We start with a 126-residue nanobody whose three CDR loops meet the strands and loops of its target, a cyclophilin TM1367-like domain-containing protein from a candidate division WOR-3 bacterium.

Target: MPHPNAVAPQPRVDIRTVFSTIQTQLSTIRFNVGGVEFVGTLNSSSLTEKLLSLLPYETVGETWGMEVYFPVDLHVDDPGLVNEVKVGDIAYWPDGPDICLFFGRTPKSTNDAPVVASPVTVIGTFQFVPEDFDRIERRRNGILVNVGPAQ

Starting binder: QVQLQESGGGLVMTGGSLRLSCAVSGRTSGVFTVAWFRQAPGKEREFVSGMSLIFGSTYSADSVKDRFTISRDKTKNTVYLQMNSLKPEDTAVYYCAANRGRGLEGIEEPEDYKYWGQGTQVTVSS

Co-folded model of the target and the binder:
Amino acid sequence: MPHPNAVAPQPRVDIRTVFSTIQTQLSTIRFNVGGVEFVGTLNSSSLTEKLLSLLPYETVGETWGMEVYFPVDLHVDDPGLVNEVKVGDIAYWPDGPDICLFFGRTPKSTNDAPVVASPVTVIGTFQFVPEDFDRIERRRNGILVNVGPAQ
Amino acid sequence: QVQLQESGGGLVMTGGSLRLSCAVSGRTSGVFTVAWFRQAPGKEREFVSGMSLIFGSTYSADSVKDRFTISRDKTKNTVYLQMNSLKPEDTAVYYCAANRGRGLEGIEEPEDYKYWGQGTQVTVSS
Repeated sequence: MPHPNAVAPQPRVDIRTVFSTIQTQLSTIRFNVGGVEFVGTLNSSSLTEKLLSLLPYETVGETWGMEVYFPVDLHVDDPGLVNEVKVGDIAYWPDGPDICLFFGRTPKSTNDAPVVASPVTVIGTFQFVPEDFDRIERRRNGILVNVGPAQ
Repeated sequence: QVQLQESGGGLVMTGGSLRLSCAVSGRTSGVFTVAWFRQAPGKEREFVSGMSLIFGSTYSADSVKDRFTISRDKTKNTVYLQMNSLKPEDTAVYYCAANRGRGLEGIEEPEDYKYWGQGTQVTVSS
């Protein structure tokens, strides 16, 4: 009569290893914003696949408080909108449509967290140091932005 | 590209009213602020009134803020300037301009606007 504490059979394929392998295919993106380089990591979705298919491209962006936003030729129905973002978020803003980079508070903020102009879809995150936002070259006709694949 | 087309100018007597229209067409994904400027002969172009299309907020120059009202009709992609109690000093060519700024910061600066209409003449006679 077998005892209940016997060793359980091991499956031939570890399902956690298979899911982990699928999840390690993260896409990266590079922004040159007014002469300052940023590297982002994109969430896996049909929206971010379409975004990557548009690269590289050059455009002109603007600031809104500590948000940088710039045009994107990306039109997505029902993109999954949220009202909350965090510092370091990359978002898709359908009202532009634009890509948004959140460095800090915006004019609607009541604390140091950014507040969106209108609902967005968070599509990834990017790395920066606090001094980077002040280093972005801003000209009267906007901020030169180059968007491309990362190396 | 964005195109702006003004209409509604003309000749009007002192104390009269006009409504200017600015039709916005083309790829509208490029603009979030619309403003009216005017230029009288021999003078620099000056700000009149402006509006954020994202927030609906407006701002008008002190010289006109109690006589002119900016508004829009979302269904027609048209921005209006209602001008009441017109004076001879309001005589100018009126221009519609547009930019990607979301708010009212920098709204008075003509050099910040990327797109301009051809202008419409407003003449106020005594």

Numbering runs sequentially along each chain, without an antibody scheme. All structures and binding effects here are computed rather than measured, and may be mistaken.

In CDR1, Phe32 rests on target Trp93 and Gly96. In CDR2, Ile54 meets target Trp93, and Phe55 covers target Trp64, Lys108 and Ala117. In CDR3, Arg100 and Arg102 form salt bridges with target Asp98 and Glu67, respectively, and both make backbone hydrogen bonds to target Tyr69. Binder Glu111 lies against target Arg140.

Binder Phe55 touches target Trp64, Lys108 and Ala117, while binder Asn99 has no lasting contact. Does F55V/N99R leave affinity intact? Predicted affinity actually increases, and this mutant becomes the template, the best design so far, on which further replacements are made. Val55 keeps only Trp64, Arg99 finds no steady partner, and binder Arg100 loses its hydrogen bond to target Tyr69. These contacts do not explain the gain.

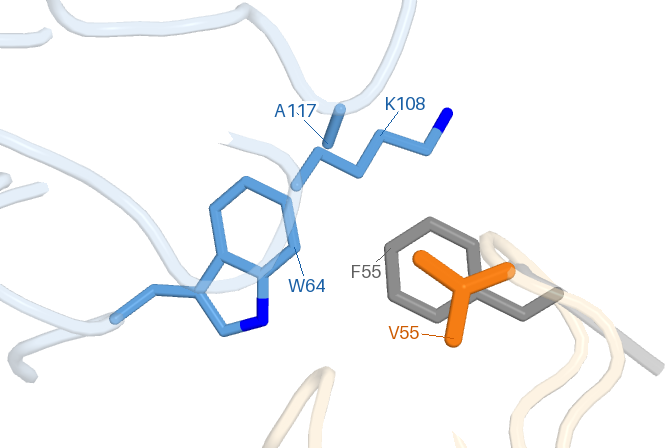
F55V beside target Trp64, Lys108 and Ala117, with the old side chain gray, the new one orange and target residues blue. Dashes in these pictures mark polar contacts in a single prediction; the text counts only contacts that most of the models share.

Binder Arg100 lies on target Pro71 and pairs with Asp98, while binder Gly101 grazes target Glu62 and Tyr69. Say we introduce R100K/G101N: gain, loss or no real change? A large predicted loss. Asn101 settles against Glu62, but Lys100 loses the salt bridge, and the template's backbone hydrogen bond between binder Gly30 and target Gly96 disappears. Charge alone may be insufficient at 100, where arginine offers a longer reach and a broad, flat tip.

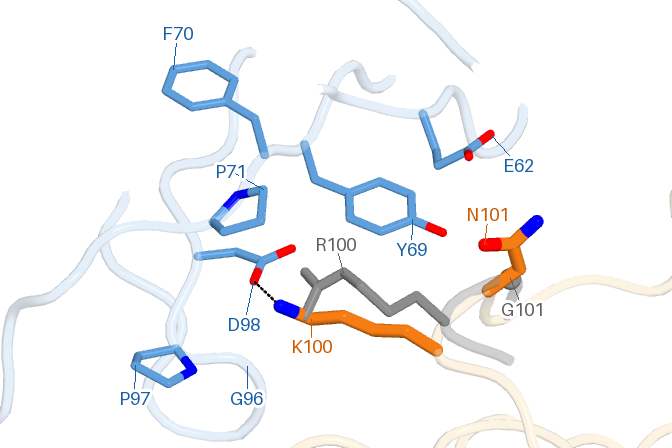
R100K/G101N with target Glu62, Tyr69, Pro71 and Asp98.

Binder Ser29 brushes target Gly96 and Pro97, and binder Val55 rests on target Trp64. If the binder carried S29L/V55F, would binding strengthen? No, predicted binding stays about the same, and the template stands. Phe55 regains target Lys108 and Ala117, while Leu29 holds nothing steadily. Binder Arg27 and Thr28 gain contacts as Gly30 loses its hydrogen bond and Phe32 leaves target Trp93 and Gly96, so gains and losses may cancel.

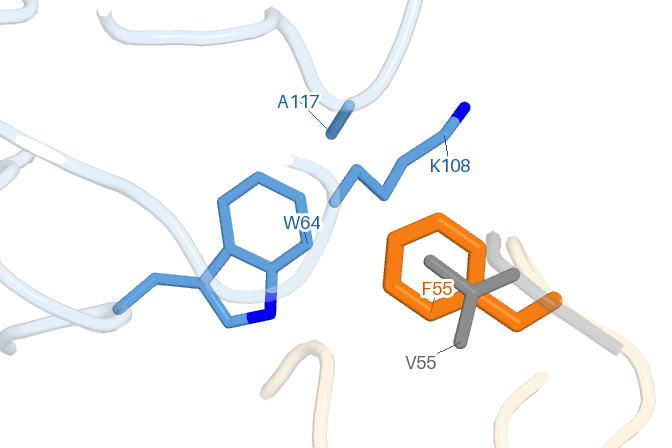
V55F with target Trp64, Lys108 and Ala117.

Binder Phe32 touches target Tyr69, Trp93 and Gly96. Binder Arg100 and Arg102 supply the salt bridges, the latter also lying against target Trp64, Tyr69, Trp93 and Ala117, while binder Glu105 has no steady partner. Does F32L/R100W/R102W/E105D retain, exceed or fall short of the template's binding? It falls far short in the prediction, with no reliable placement on the target. Tryptophan cannot form either salt bridge, a likely cause, though the replacements are not separated.

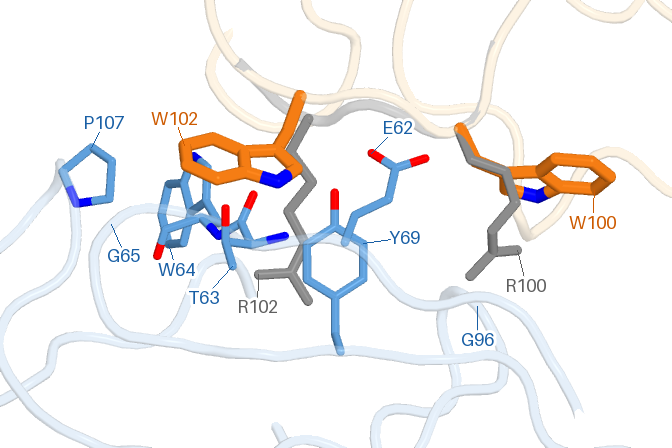
R100W/R102W laid onto the earlier design's pose, with target Glu62, Trp64, Tyr69 and Gly96.

Binder Phe32 sits against target Tyr69, Trp93 and Gly96, and binder Gly103 skims target Trp64. How does F32W/G103D alter recognition? Predicted recognition worsens. Trp32 adds contact with target Asp98 and a hydrogen bond to the Asp95 backbone, and Asp103 still skims Trp64, but binder Gly30 and Arg102 lose their backbone hydrogen bonds. The larger ring may displace the loops, or the added negative charge may suit this acidic surface poorly.

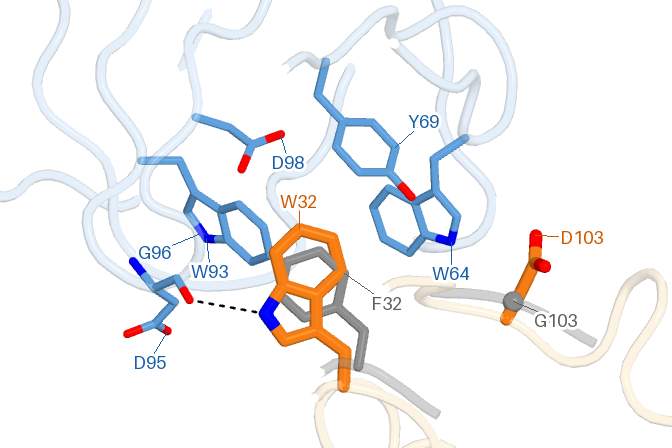
F32W/G103D with target Trp64, Tyr69, Trp93, Asp95 and Asp98.

Consider binder Phe32 on the target's aromatic rings together with binder Arg100 on target Pro71 and Asp98. Is F32Q/R100K likely to hurt the interaction? Yes, it is predicted to hurt badly, and the binder's position becomes uncertain. Polar glutamine probably covers the rings poorly, and lysine at 100 again accompanies a large loss.

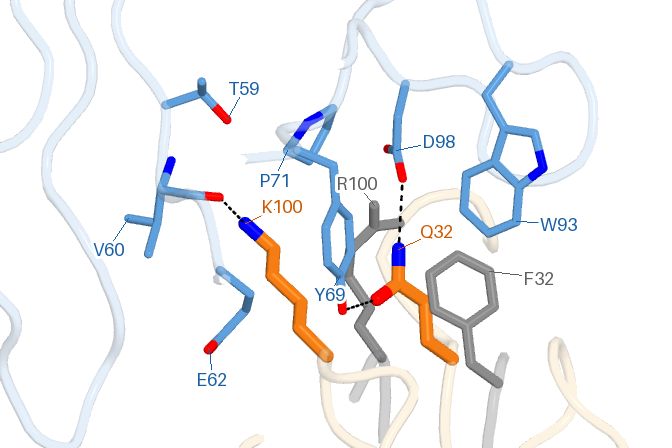
F32Q/R100K with target Tyr69, Pro71, Trp93 and Asp98.

Binder Ile54 touches target Trp93 and Ala117, while binder Gly101 grazes target Glu62 and Tyr69 from between the salt-bridging arginines. Does I54S/R100Y/G101A/R102K leave affinity intact? No, predicted affinity drops sharply, and no dependable arrangement emerges. Tyrosine cannot pair its charge with target Asp98, having none, and serine offers little hydrophobic surface. Either could contribute, so we cannot judge Lys102 from this mutant.

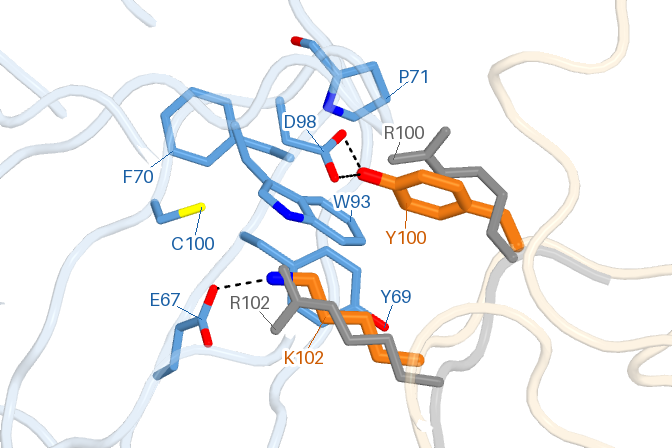
R100Y/R102K with target Glu67, Tyr69, Pro71, Trp93 and Asp98.

Binder Ser29 brushes target Gly96 and Pro97, binder Gly30 bonds to that same glycine, and binder Arg102 reaches target Glu67 among the aromatic rings. Say we build S29N/G30E/R102P: gain, loss or no real change? A large computed loss, with no trustworthy pose. Proline lacks both arginine's charge and a backbone NH, so it plausibly dismantles the anchor at 102, although the CDR1 replacements may add to the damage.

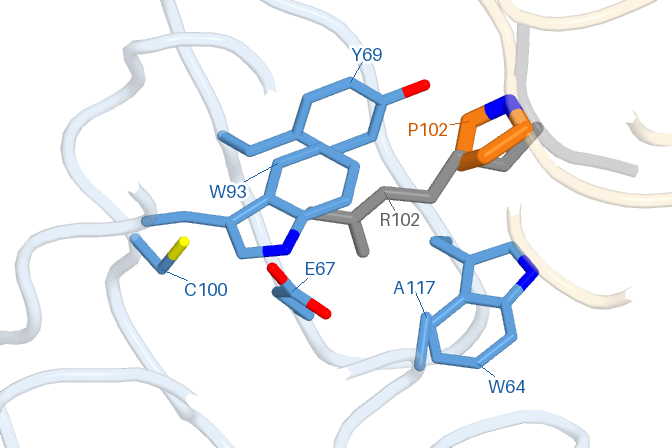
R102P with target Trp64, Glu67, Tyr69 and Trp93.

Binder Gly30 bonds to the backbone of target Gly96, and binder Phe32 covers target Tyr69, Trp93 and Gly96. Would G30T/F32L make binding stronger? No, modelled binding stays about level, and we keep the template. Thr30 only grazes target Asp95 and Leu32 has no steady contact, but binder Val31 moves onto Trp93 and Gly96. A hydrophobic neighbour apparently can stand in for the ring.

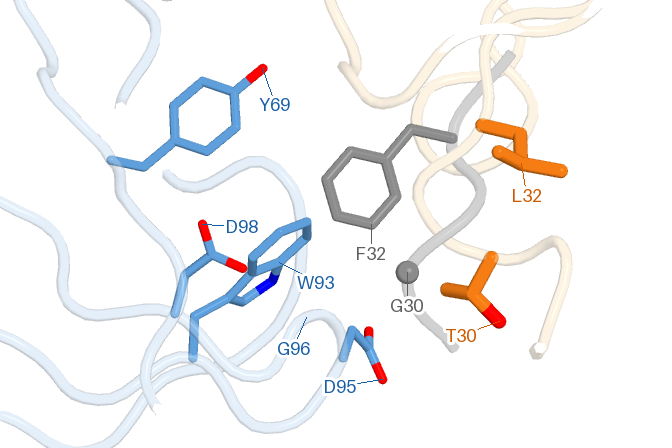
G30T/F32L with target Tyr69, Trp93, Asp95 and Gly96.

Binder Thr33, Arg99 and Asp112 make no lasting target contact, and Gly101 lightly touches target Glu62 and Tyr69. Does T33P/R99G/G101R/D112N match, exceed or fall short of the template? Its predicted binding falls far short. Arg101 gains a salt bridge to Glu62, yet binder Val55 leaves target Trp64 and binder Arg100 leaves target Pro71. The replacements outside the interface may disturb how the loops are supported, since proline restricts a backbone and glycine loosens it.

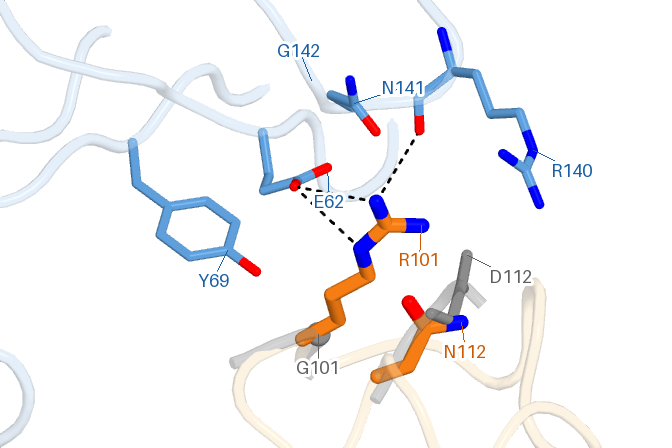
G101R/D112N with target Glu62, Tyr69 and Arg140.

Binder Ser29 and Gly101 touch the target only lightly, whereas Phe32 and Arg102 share target Tyr69 and Trp93, with the arginine also bridging to Glu67. How does S29D/F32M/G101V/R102K alter recognition? Predicted recognition improves, and this becomes the template. Lys102 preserves the salt bridge, backbone hydrogen bond and aromatic contacts, and Val101 presses against target Glu62. Asp29 remains peripheral, Met32 keeps only Trp93, and binder Gly30 loses its hydrogen bond. The fuller contact at 101 may help, but no single replacement can claim the credit.

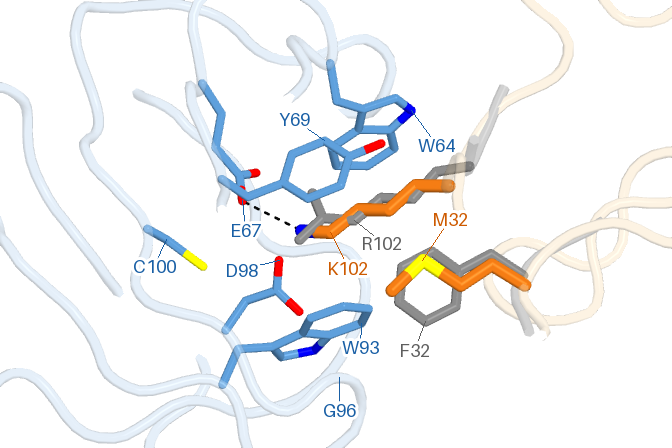
F32M/R102K with target Trp64, Glu67, Tyr69 and Trp93.

Now binder Ile54, Val101 and Lys102 engage target Trp93, Glu62 and Glu67, respectively, and binder Glu105 skims target Trp64 and Pro107. Is I54T/V101A/K102T/E105D likely to hurt? Yes, the expected damage is large, and the complex cannot be placed with confidence. Every replacement shortens a side chain, but Thr102 is a natural suspect because it cannot supply the salt bridge.

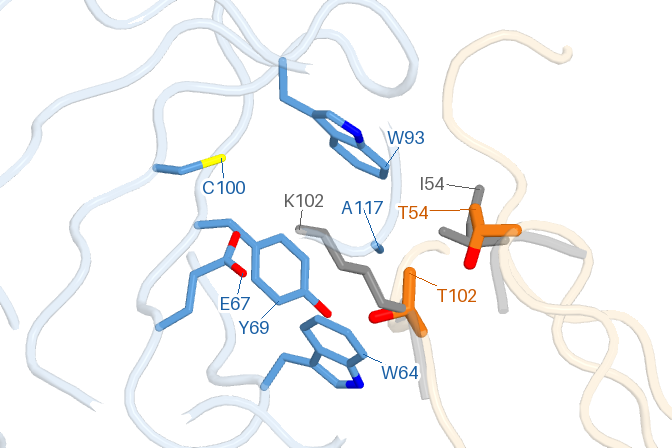
I54T/K102T laid onto the earlier design's pose, with target Trp64, Glu67, Tyr69 and Trp93.

Binder Lys102 lies among target Trp64, Tyr69 and Trp93 and pairs with Glu67, while binder Gly103 just reaches Trp64. Does K102R/G103Y leave affinity intact? No, computed affinity falls steeply, and the pose is unresolved. Arginine served at 102 in earlier templates, so suspicion falls on Tyr103, which may be too bulky or may disfavour a backbone shape that glycine allows.

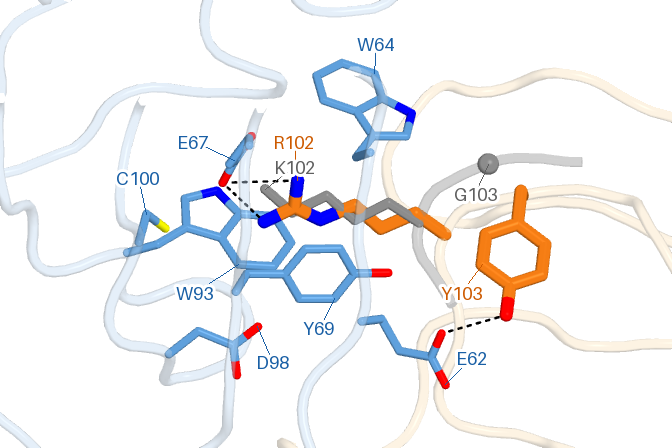
K102R/G103Y with target Trp64, Glu67, Tyr69 and Trp93.

Binder Ser57 has no steady partner, and binder Val101 rests on target Glu62. Say we make S57D/V101R: gain, loss or no real change? A predicted gain, and the mutant becomes the template. Arg101 keeps the contact with Glu62 and adds a salt bridge, while Asp57 makes no lasting contact. The new charge pair is the likelier cause, though it also formed in T33P/R99G/G101R/D112N, where the accompanying replacements presumably outweighed it.

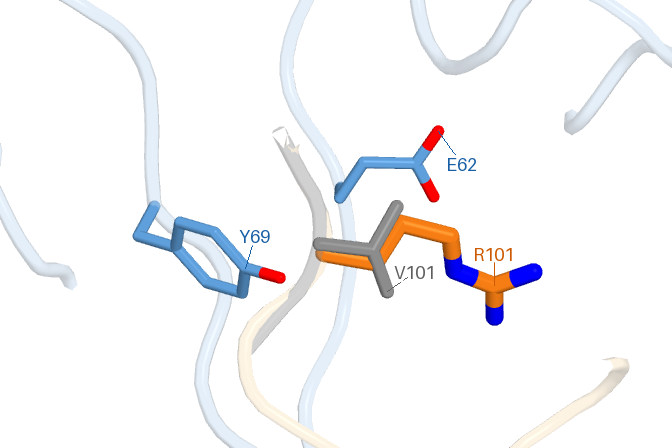
V101R with target Glu62 and Tyr69.

Binder Arg100 still holds target Pro71 and Asp98, and binder Gly103 still grazes target Trp64. If the binder carried I54V/R100Y/G103P, which also changes the isoleucine on target Trp93, would binding strengthen? No, it is predicted to weaken greatly, leaving no credible pose. Losing the salt bridge and stiffening the loop are both plausible causes. Every mutant altering 100 or 103 has fared worse, although none changes either alone.

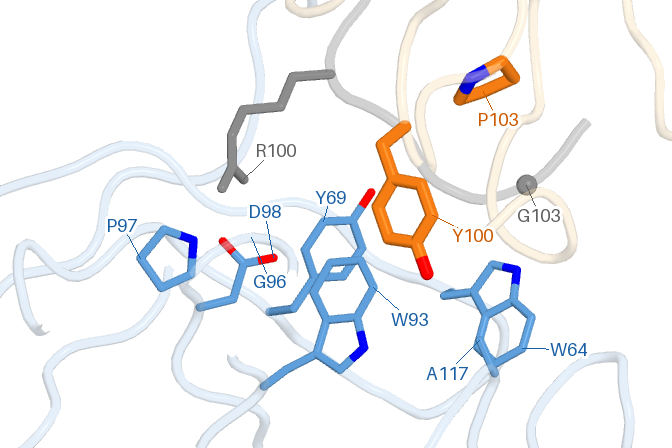
R100Y/G103P with target Trp64, Tyr69, Trp93 and Asp98.

Binder Asp29 brushes target Gly96 and Pro97, binder Gly30 now has no steady contact, and binder Met32 touches target Trp93. Does D29S/G30R/M32F retain, exceed or fall short of the template's binding? It exceeds it in the prediction and is carried forward. Phe32 spans target Tyr69 and Trp93, Ser29 grazes Gly96, and Arg30 finds no lasting partner. Restored aromatic contact and a more positive CDR1 near an acidic surface may both help, even though binder Arg101 now sits close to the like charge of target Arg138.

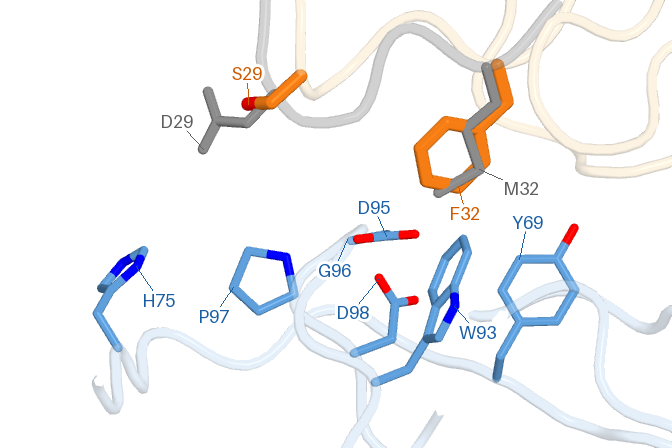
D29S/M32F with target Tyr69, Trp93, Gly96 and Pro97.

This last template is the best design overall, with predicted binding far better than at the start. Its net replacements are G30R/F55V/S57D/N99R/G101R/R102K.

Final binder: QVQLQESGGGLVMTGGSLRLSCAVSGRTSRVFTVAWFRQAPGKEREFVSGMSLIVGDTYSADSVKDRFTISRDKTKNTVYLQMNSLKPEDTAVYYCAARRRKGLEGIEEPEDYKYWGQGTQVTVSS

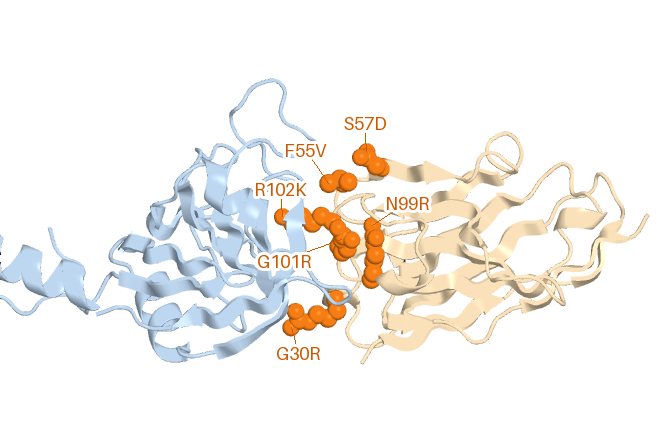
The whole final complex, with the target pale blue, the binder pale orange and side chains that differ from the start as orange spheres.

So what does this target want from a binder? The predictions favour a run of positive CDR3 side chains, each with an acidic partner: Arg100 with target Asp98, Arg101 with target Glu62, and lysine or arginine at 102 with target Glu67. At 102, a long side chain also lies against target Trp64, Tyr69 and Trp93. Around this core they favour hydrophobic cover for those rings, from binder Phe32, Ile54 and Val55. Position 32 has some latitude, since methionine and leucine appear in mutants that hold their ground or improve, and 55 needs no large ring.

The predictions argue against replacing Arg100, removing the charge at 102 or giving up Gly103. They also advise caution with polar residues at 32 or 54, tryptophan at 32, and new prolines in the loops. Because the replacements come in groups, these preferences are inferences, and an added contact seems to pay only when the rest of the interface stays seated.